Variants of a minibinder against an actinomycete ABC transporter

The target is an ABC transporter from Actinomycetes, and the sequence used here may be a single domain of it. The site consists of largely hydrophobic β-strands together with neighbouring helices and loops.

Target sequence: MLTEADDDEVRAALRDTGTQQWADIPVDQLSGGQRQRVRLALALAQDAPVLLLDEPTTYLDVRHQLEVLDLIRRLQHERSLTVVAVLHDLTQAVRYSDRVVALRHGRVHAEGAPQDVVDTALLRDVYGVRGRVWHDELSGLVCTFDGVSEMD

Starting minibinder, 66 residues: RTEEIVDKAEEFFENGEDPDEHFRDENGKPPLSGDLAPVLKSMRGLTREELERVFSDEEQFVLLVV

The predicted pose of the binder on its target:
């Protein structure tokens, strides 16, 4: 199982995520931001074409959330990866994604580019909230959450 | 490639095993890495056609779950 190629892949992943200094530290001793970078490094070391991430920005402050998303996006381009991420922050998801797949009741509710999928109906039908969606010249697609709505 | 990934996901749904250890392509690479269990679990109810739509090979993505 362990080969020189596997060691090289681990070293490359650590460099690409900036986590070399934490390679020997138990994960539960790292800060939230450090832990997320190490988790990403470990996933990259497997050298798979598709990378699955579960809420990679949860429990991070806004600065660290953006830094992790920027890192994922750069690595996705540099390594030609497909990334499938579960994200609960819709505003960040639309800024960093190429395609949104919205699930509801165990089925695909809507799918497409963020600007085609994310609208007031999506907010109502999937998130159960009233909101507004528009395109800002500087920020791109922007969402607000204005209150709870009736879904049924 | 999409077919391989969907097969791996379906194996996870059937068996609950870690799919990265048992399915590798001709280059020795697993088709999936990362947070396999929680992400795959979020898609457990999808049909094969829906899984194929999620795992298209366009080098992109975001997944939203309610």
């Amino acid at each position: 199982m362990l080969t020189e190629a596997d060691d090289d892949e681990v070293r490359a992943a650590l460099r690409d995520t900036g986590t070399q200094q934490w390679a020997d530290i138990p994960v539960d001793q790292l800060s939230g931001g450090q832990r997320q970078r190490v988790r990403l490094a470990l996933a990259l070391a497997q050298d798979a074409p598709v990378l699955l991430l579960d809420e990679p920005t949860t429990y991070l402050d806004v600065r660290h959330q953006l830094e992790v998303l920027d890192l994922i996006r750069r690595l996705q381009h540099e390594r030609s990866l497909t990334v499938v991420a579960v994200l609960h922050d819709l505003t960040q998801a639309v800024r960093y994604s190429d395609r949104v797949v919205a699930l509801r009741h165990g089925r695909v509710h809507a799918e497409g580019a963020p600007q085609d999928v994310v609208d007031t109906a999506l907010l109502r039908d999937v998130y159960g909230v009233r909101g507004r969606v528009w395109h800002d010249e500087l920020s791109g697609l922007v969402c607000t959450f204005d209150g709870v709505s009736e879904m049924d | 490639r999409t077919e391989e990934i969907v097969d791996k996901a379906e194996e996870f749904f059937e068996n609950g095993e870690d799919p990265d250890e048992h399915f590798r392509d001709e280059n020795g690479k697993p088709p999936l890495s990362g947070d396999l269990a929680p992400v795959l679990k979020s898609m457990r109810g999808l049909t094969r056609e829906e899984l194929e739509r999620v795992f298209s090979d366009e080098e992109q993505f975001v997944l939203l779950v309610v």

All structures and outcomes here are computed predictions, plausible but untested by experiment. Each trial edits the running best, initially the starting design, and is compared with it.

Trial 1. L46T+E59Q+L63R makes predicted affinity fall sharply. Beforehand, binder Leu46 rests on target Leu103 and Arg107, and Leu63 of the binder's strand grazes target Ala85, Leu87 and Val101. The variant cannot be placed reliably, so contacts offer no explanation, although a charge at 63 may suit these nonpolar neighbours poorly.

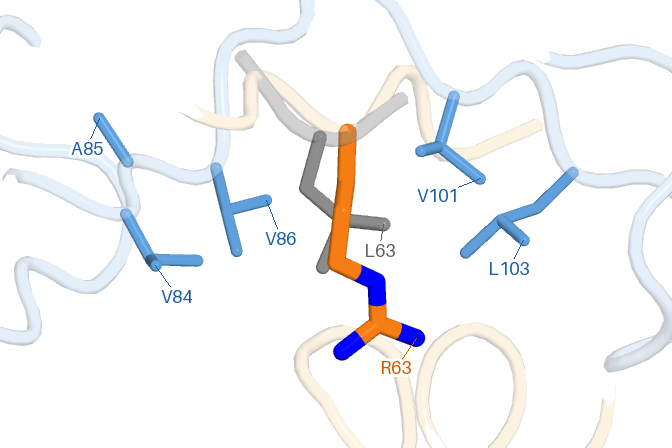
L63R near target Val84, Ala85, Val86 and Val101, with the old side chain gray, the new one orange and target residues blue. The close-ups each come from a single predicted structure, whose polar contacts are dashed; a bond that most other predictions lack is treated as absent in the text.

Trial 2. E59P+L63A+V66Q is predicted to stabilize the complex. Binder Ala63 sits against target Ala93 and gains backbone hydrogen bonds to target Arg99 and Val101, suggesting that a small side chain lets the strands pair closely. Binder Pro59 gives up hydrogen bonds to target Gln76 and Thr82, while binder Gln66 meets target Leu103. No edit is isolated, and all three are carried forward.

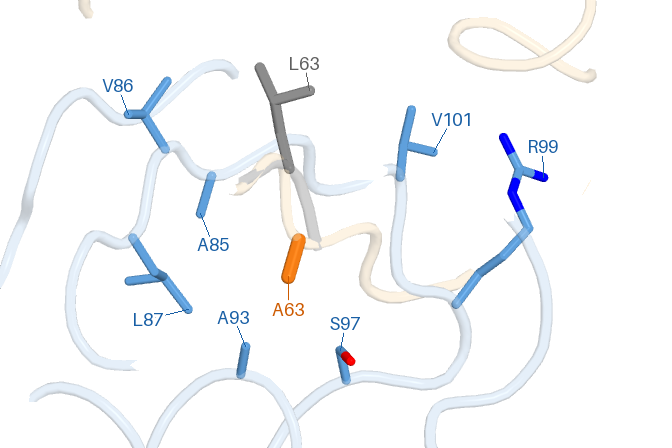
L63A among target Leu87, Ala93, Arg99 and Val101.

Trial 3. With V39I+L46F, predicted affinity rises. Binder Ile39 keeps valine's contacts with target Leu52, Leu53, Asp54 and Val86, and adds Val84. Binder Phe46 leaves target Arg107 for Val101 and Leu103, retaining Val108. Either larger side chain may cover the hydrophobic strands more fully, and both join the running best.

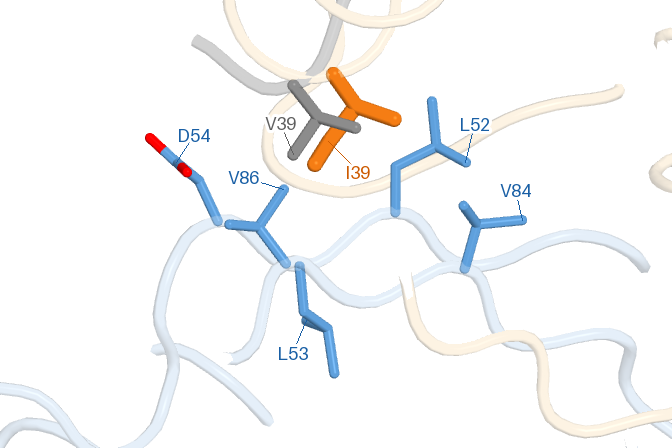
V39I beside target Leu52, Asp54, Val84 and Val86.

Trial 4. E50F+Q60E+A63L gives a much poorer predicted binder. Yet binder Phe50 reaches target Val101, binder Glu60 forms a salt bridge with target Arg99, and binder Leu63 adds target Leu87, Val94, Ser97 and Val100. The extra contacts at 63 may reflect crowding in a space better suited to alanine.

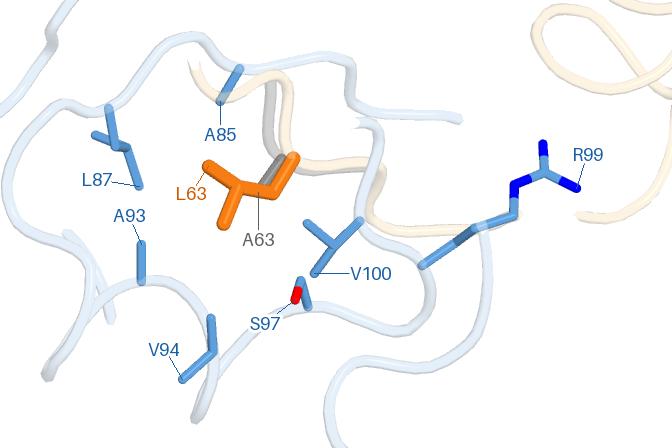
A63L among target Leu87, Ala93, Val94, Ser97 and Val100.

Trial 5. I5F+I39F+E58V is predicted to destabilize the complex greatly. Binder Phe39 loses isoleucine's contacts with target Leu53 and Asp54. Binder positions 5 and 58 have little contact before or after, so a poorly fitting ring at 39 is a plausible cause, though an effect on the binder's own fold is also possible.

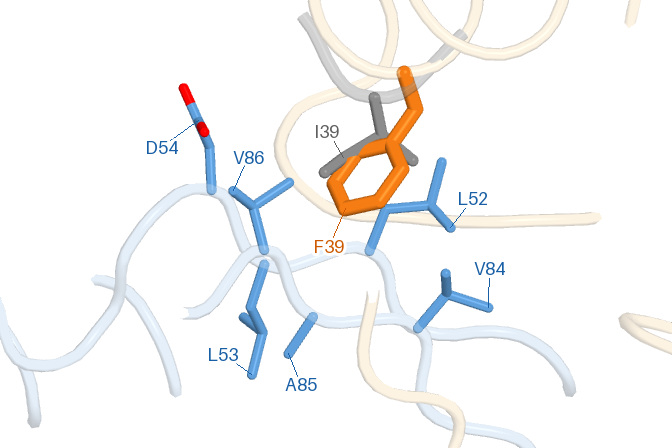
I39F beside target Leu52, Leu53, Asp54 and Val86.

Trial 6. P38F+E50Y+L64M lowers predicted affinity steeply. Binder Met64 keeps its backbone pairing but loses target Val101, which the branched leucine reaches. The new rings find no new partners: binder Phe38 stays on target Asp54, and binder Tyr50 lies against target Val108 and Glu111.

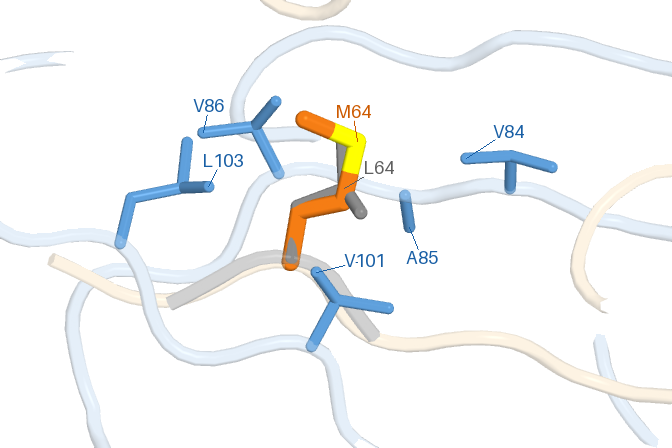
L64M facing target Val84, Val86 and Val101.

Trial 7. I5Q+P30W yields a far poorer predicted binder. Both positions only skim the target before and after, binder residue 5 near target Val50 and binder residue 30 near target Ala48 and Pro49. The contacts do not explain so large a loss.

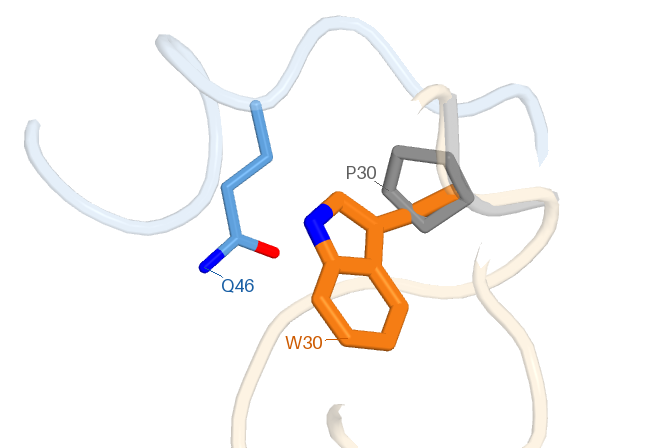
P30W near target Gln46.

Trial 8. With Q60S+A63V+Q66V, predicted affinity falls. Binder Ser60 loses a backbone hydrogen bond to target Thr82, while binder Val66 rests on target Leu103. Binder Val63 adds target Leu87 and Ser97, and nearby binder Phe61 loses target Ala85, perhaps because even valine crowds the strand.

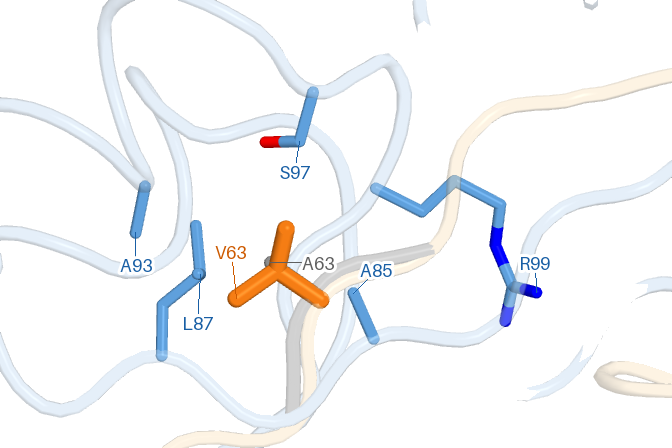
A63V among target Ala85, Leu87, Ala93 and Ser97.

Trial 9. I39F+V62M strongly destabilizes the modelled complex. Binder Phe39 again loses target Asp54. Binder Met62 extends to target Val101, which binder Phe46 no longer touches, suggesting that the larger side chains displace existing packing.

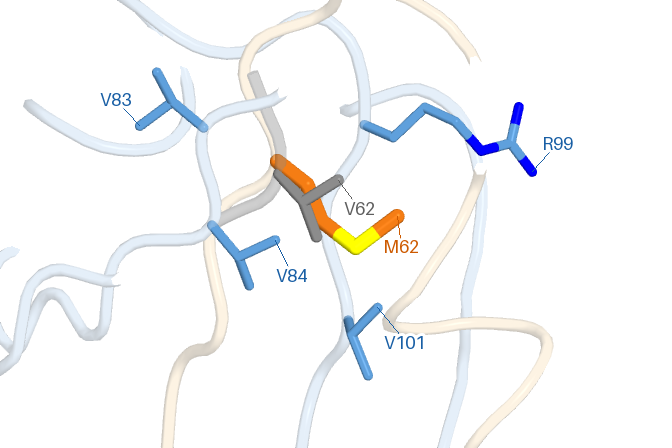
V62M beside target Val84, Arg99 and Val101.

Trial 10. F55L+L64M is a poorer predicted binder. Binder Phe55 lies against target Val50, which the smaller leucine hardly reaches. Binder Met64 trades target Val101 for Leu103. Either loss could matter, and a salt bridge gained between binder Lys29 and target Asp47 does not compensate.

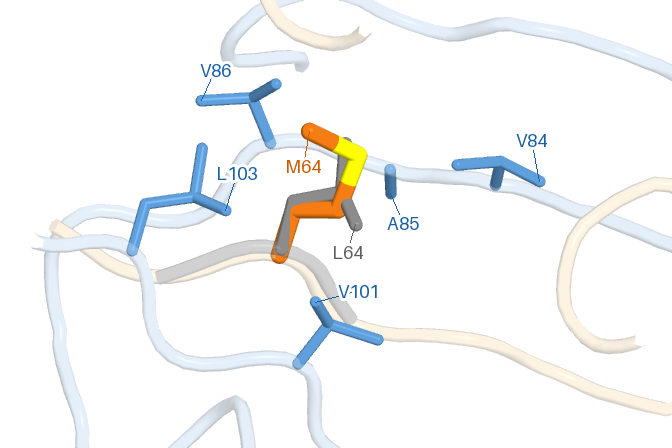
L64M with target Val84, Val86, Val101 and Leu103.

Trial 11. P59L+Q66Y brings a large fall in predicted affinity. In the running best, binder Pro59 nestles against target Ser80 and Leu81, and binder Gln66 is only lightly engaged. The variant has no dependable binding geometry to interpret, though proline's rigidity may help shape the entry to the binder's strand.

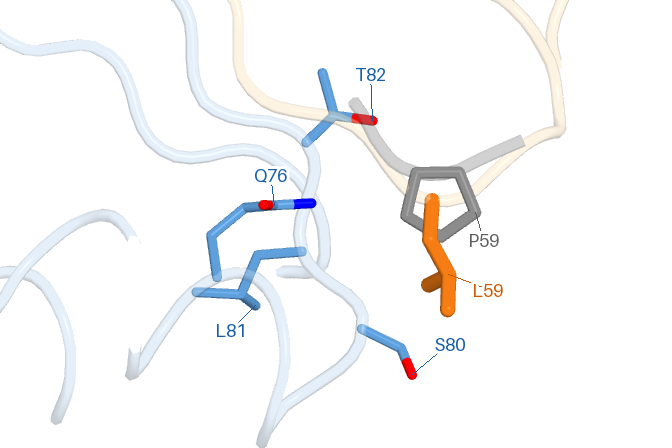
P59L near target Ser80 and Leu81, with the variant laid onto the earlier design's pose.

Trial 12. D35Y+V65W is predicted to destabilize the complex severely. Binder residue 35 loses its salt bridge to target Arg39 and its hydrogen bonds to target Leu52 and Asp54, appearing instead at target Arg99 and Glu111. Binder residue 65 moves from target Leu90, Ala102 and Tyr127 to the region around target Val83 and Tyr96. Such shifts suggest that the original binding arrangement cannot accommodate one or both rings.

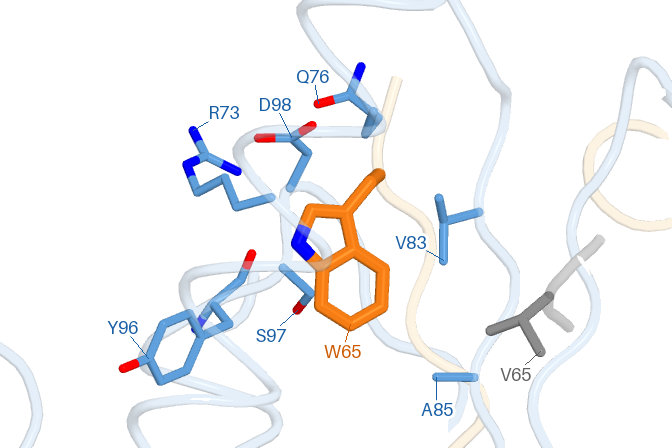
V65W near target Arg73, Val83 and Tyr96, with the old binder laid onto the new pose.

Trial 13. S33Y+V62D lowers predicted affinity. Binder Tyr33 keeps its backbone pairing but lacks serine's hydrogen bond to the backbone of target Ala43. Binder Asp62 gains a salt bridge to target Arg99 and loses target Val84. The charge may be a poor exchange for nonpolar packing.

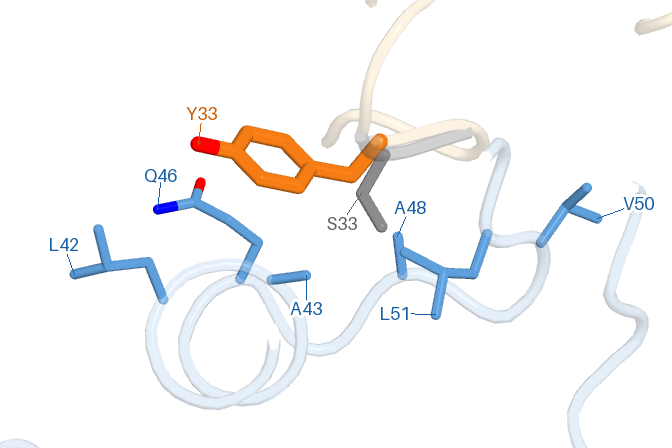
S33Y beside target Ala43, Gln46 and Val50.

Trial 14. With I39F+F61H+L64S, predicted affinity falls a long way. Binder His61 adds hydrogen bonds to target Tyr96 and Ser97 but loses target Ile72 and Ala85. Binder Ser64 no longer reaches target Val84 or Val101, and binder Phe39 loses target Leu53 and Asp54. The new polar bonds probably cannot repay this loss of hydrophobic contact.

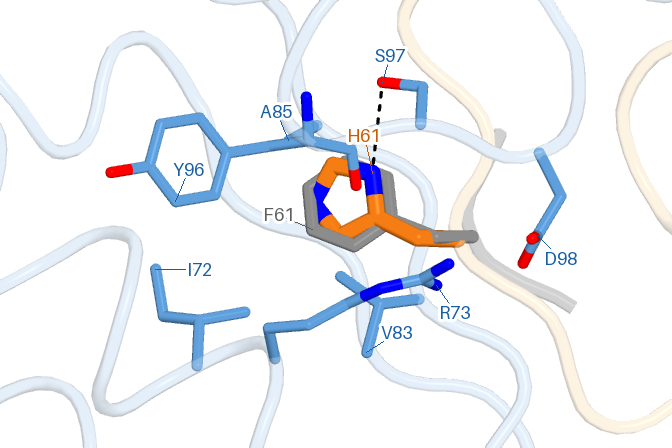
F61H among target Ile72, Val83, Ala85, Tyr96 and Ser97.

Trial 15. I5Q+P30L is predicted to destabilize the complex. Both binder positions remain peripheral, and the contacts give no clear reason. The loss is smaller than in trial 7, which shares I5Q, so leucine is better tolerated than tryptophan at 30 in that background.

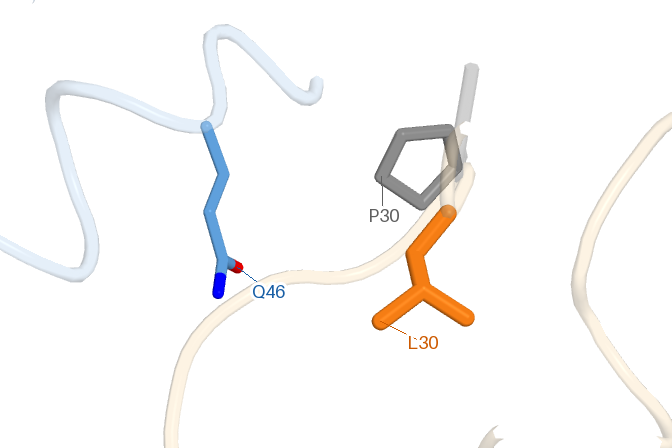
P30L near target Gln46.

Trial 16. R53S+A63V+V65I gives a much poorer predicted binder. The edits remove the arginine that pairs with target Glu111 and enlarge the strand residues facing target Ala93 and Leu90. No reliable arrangement emerges for the variant, so crowding along the strand is only a conjecture.

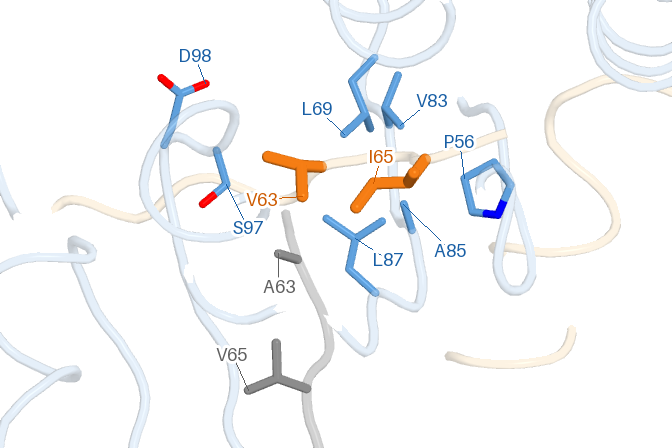
V65I and A63V near target Leu69, Ala85, Leu87 and Ser97, with the variant laid onto the earlier design's pose.

Trial 17. G34F+Q66W sharply reduces predicted affinity. Both positions previously make little contact. Binder Phe34 now presses on target Arg39, Ala43 and Leu53, and binder Trp66 on target Val86, His88 and Leu103. However, binder Asp35 loses its hydrogen bonds to the backbone of target Leu52 and Asp54, suggesting that replacing the adjacent glycine distorts the loop.

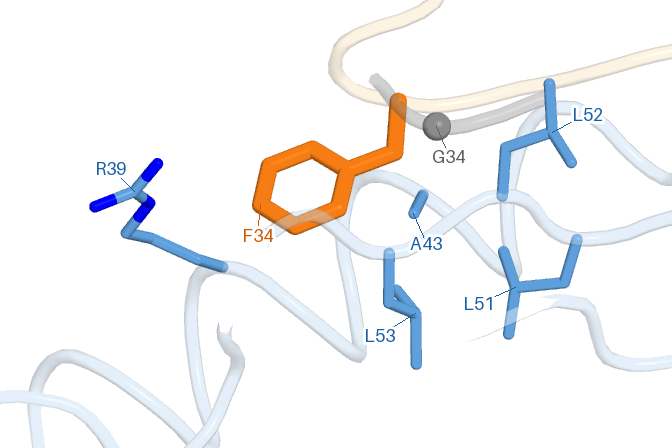
G34F beside target Arg39, Ala43 and Leu53.

Trial 18. R53A+Q60I destabilizes the modelled complex. Binder Ala53 still touches target Glu111 but cannot form arginine's salt bridge. Binder Ile60 gains contact with target Arg99 and loses the backbone hydrogen bond to target Thr82. Which edit matters is unresolved.

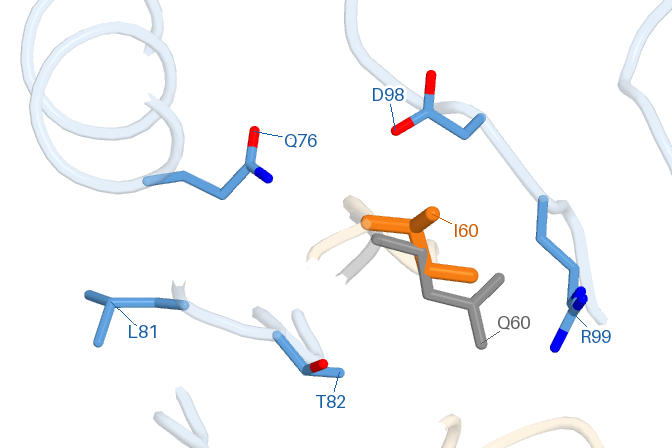
Q60I near target Thr82, Asp98 and Arg99.

Trial 19. P30I+R53Q leaves predicted affinity about unchanged, and the running best is retained. Binder Ile30 only brushes target Ala48. Binder Gln53 gives up the salt bridge to target Glu111 but replaces a like-charge approach to target Arg99 with a hydrogen bond, changes that may cancel. The bond from binder Gln60 to target Thr82 also disappears, so neither lost interaction seems essential.

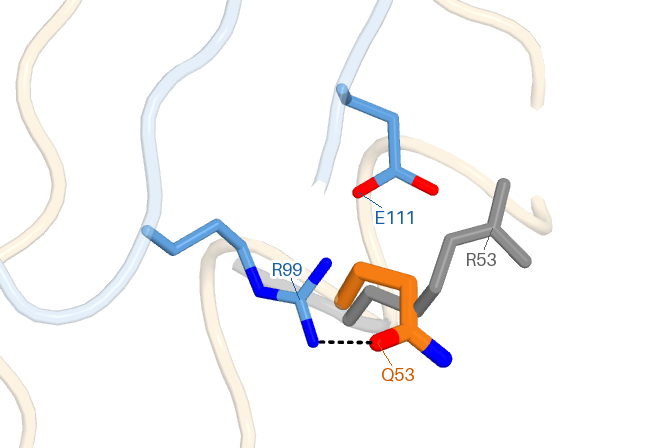
R53Q with target Arg99 and Glu111.

The best design overall comes from trial 3. It carries V39I+L46F+E59P+L63A+V66Q and is a far better predicted binder than the start.

Final sequence: RTEEIVDKAEEFFENGEDPDEHFRDENGKPPLSGDLAPILKSMRGFTREELERVFSDEPQFVALVQ

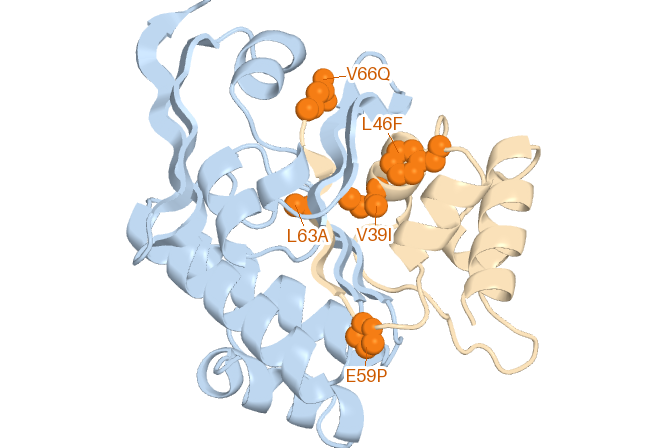
The final complex, with the target pale blue, the binder pale orange and side chains that differ from the start as orange spheres.

The predictions favor a binder strand, residues 60 to 65, whose backbone pairs with target Val83 to Leu87 on one side and target Asp98 to Leu103 on the other. Its preferred side chains are aromatic at 61, very small at 63, valine at 62 and 65, and leucine at 64, with proline leading in at 59. Nearby, binder Ile39 and Phe46 cover the target's hydrophobic strands, and binder Phe55 meets target Val50. Binder loop residues 31 to 35 pair with target Val50 and Leu52, favoring a small hydrogen-bonding residue at 33, glycine at 34 and an aspartate at 35 facing target Arg39.

Because the edits come in groups, these preferences are inferences. The predictions disfavor designs with anything larger than alanine at binder position 63, phenylalanine at 39, rings at 33 to 35, added bulk at 65 or 66, polar residues at 61, 62 or 64, or methionine at 62 or 64. Overall, they favor side chains sized to preserve backbone pairing over larger ones that simply touch more of the target.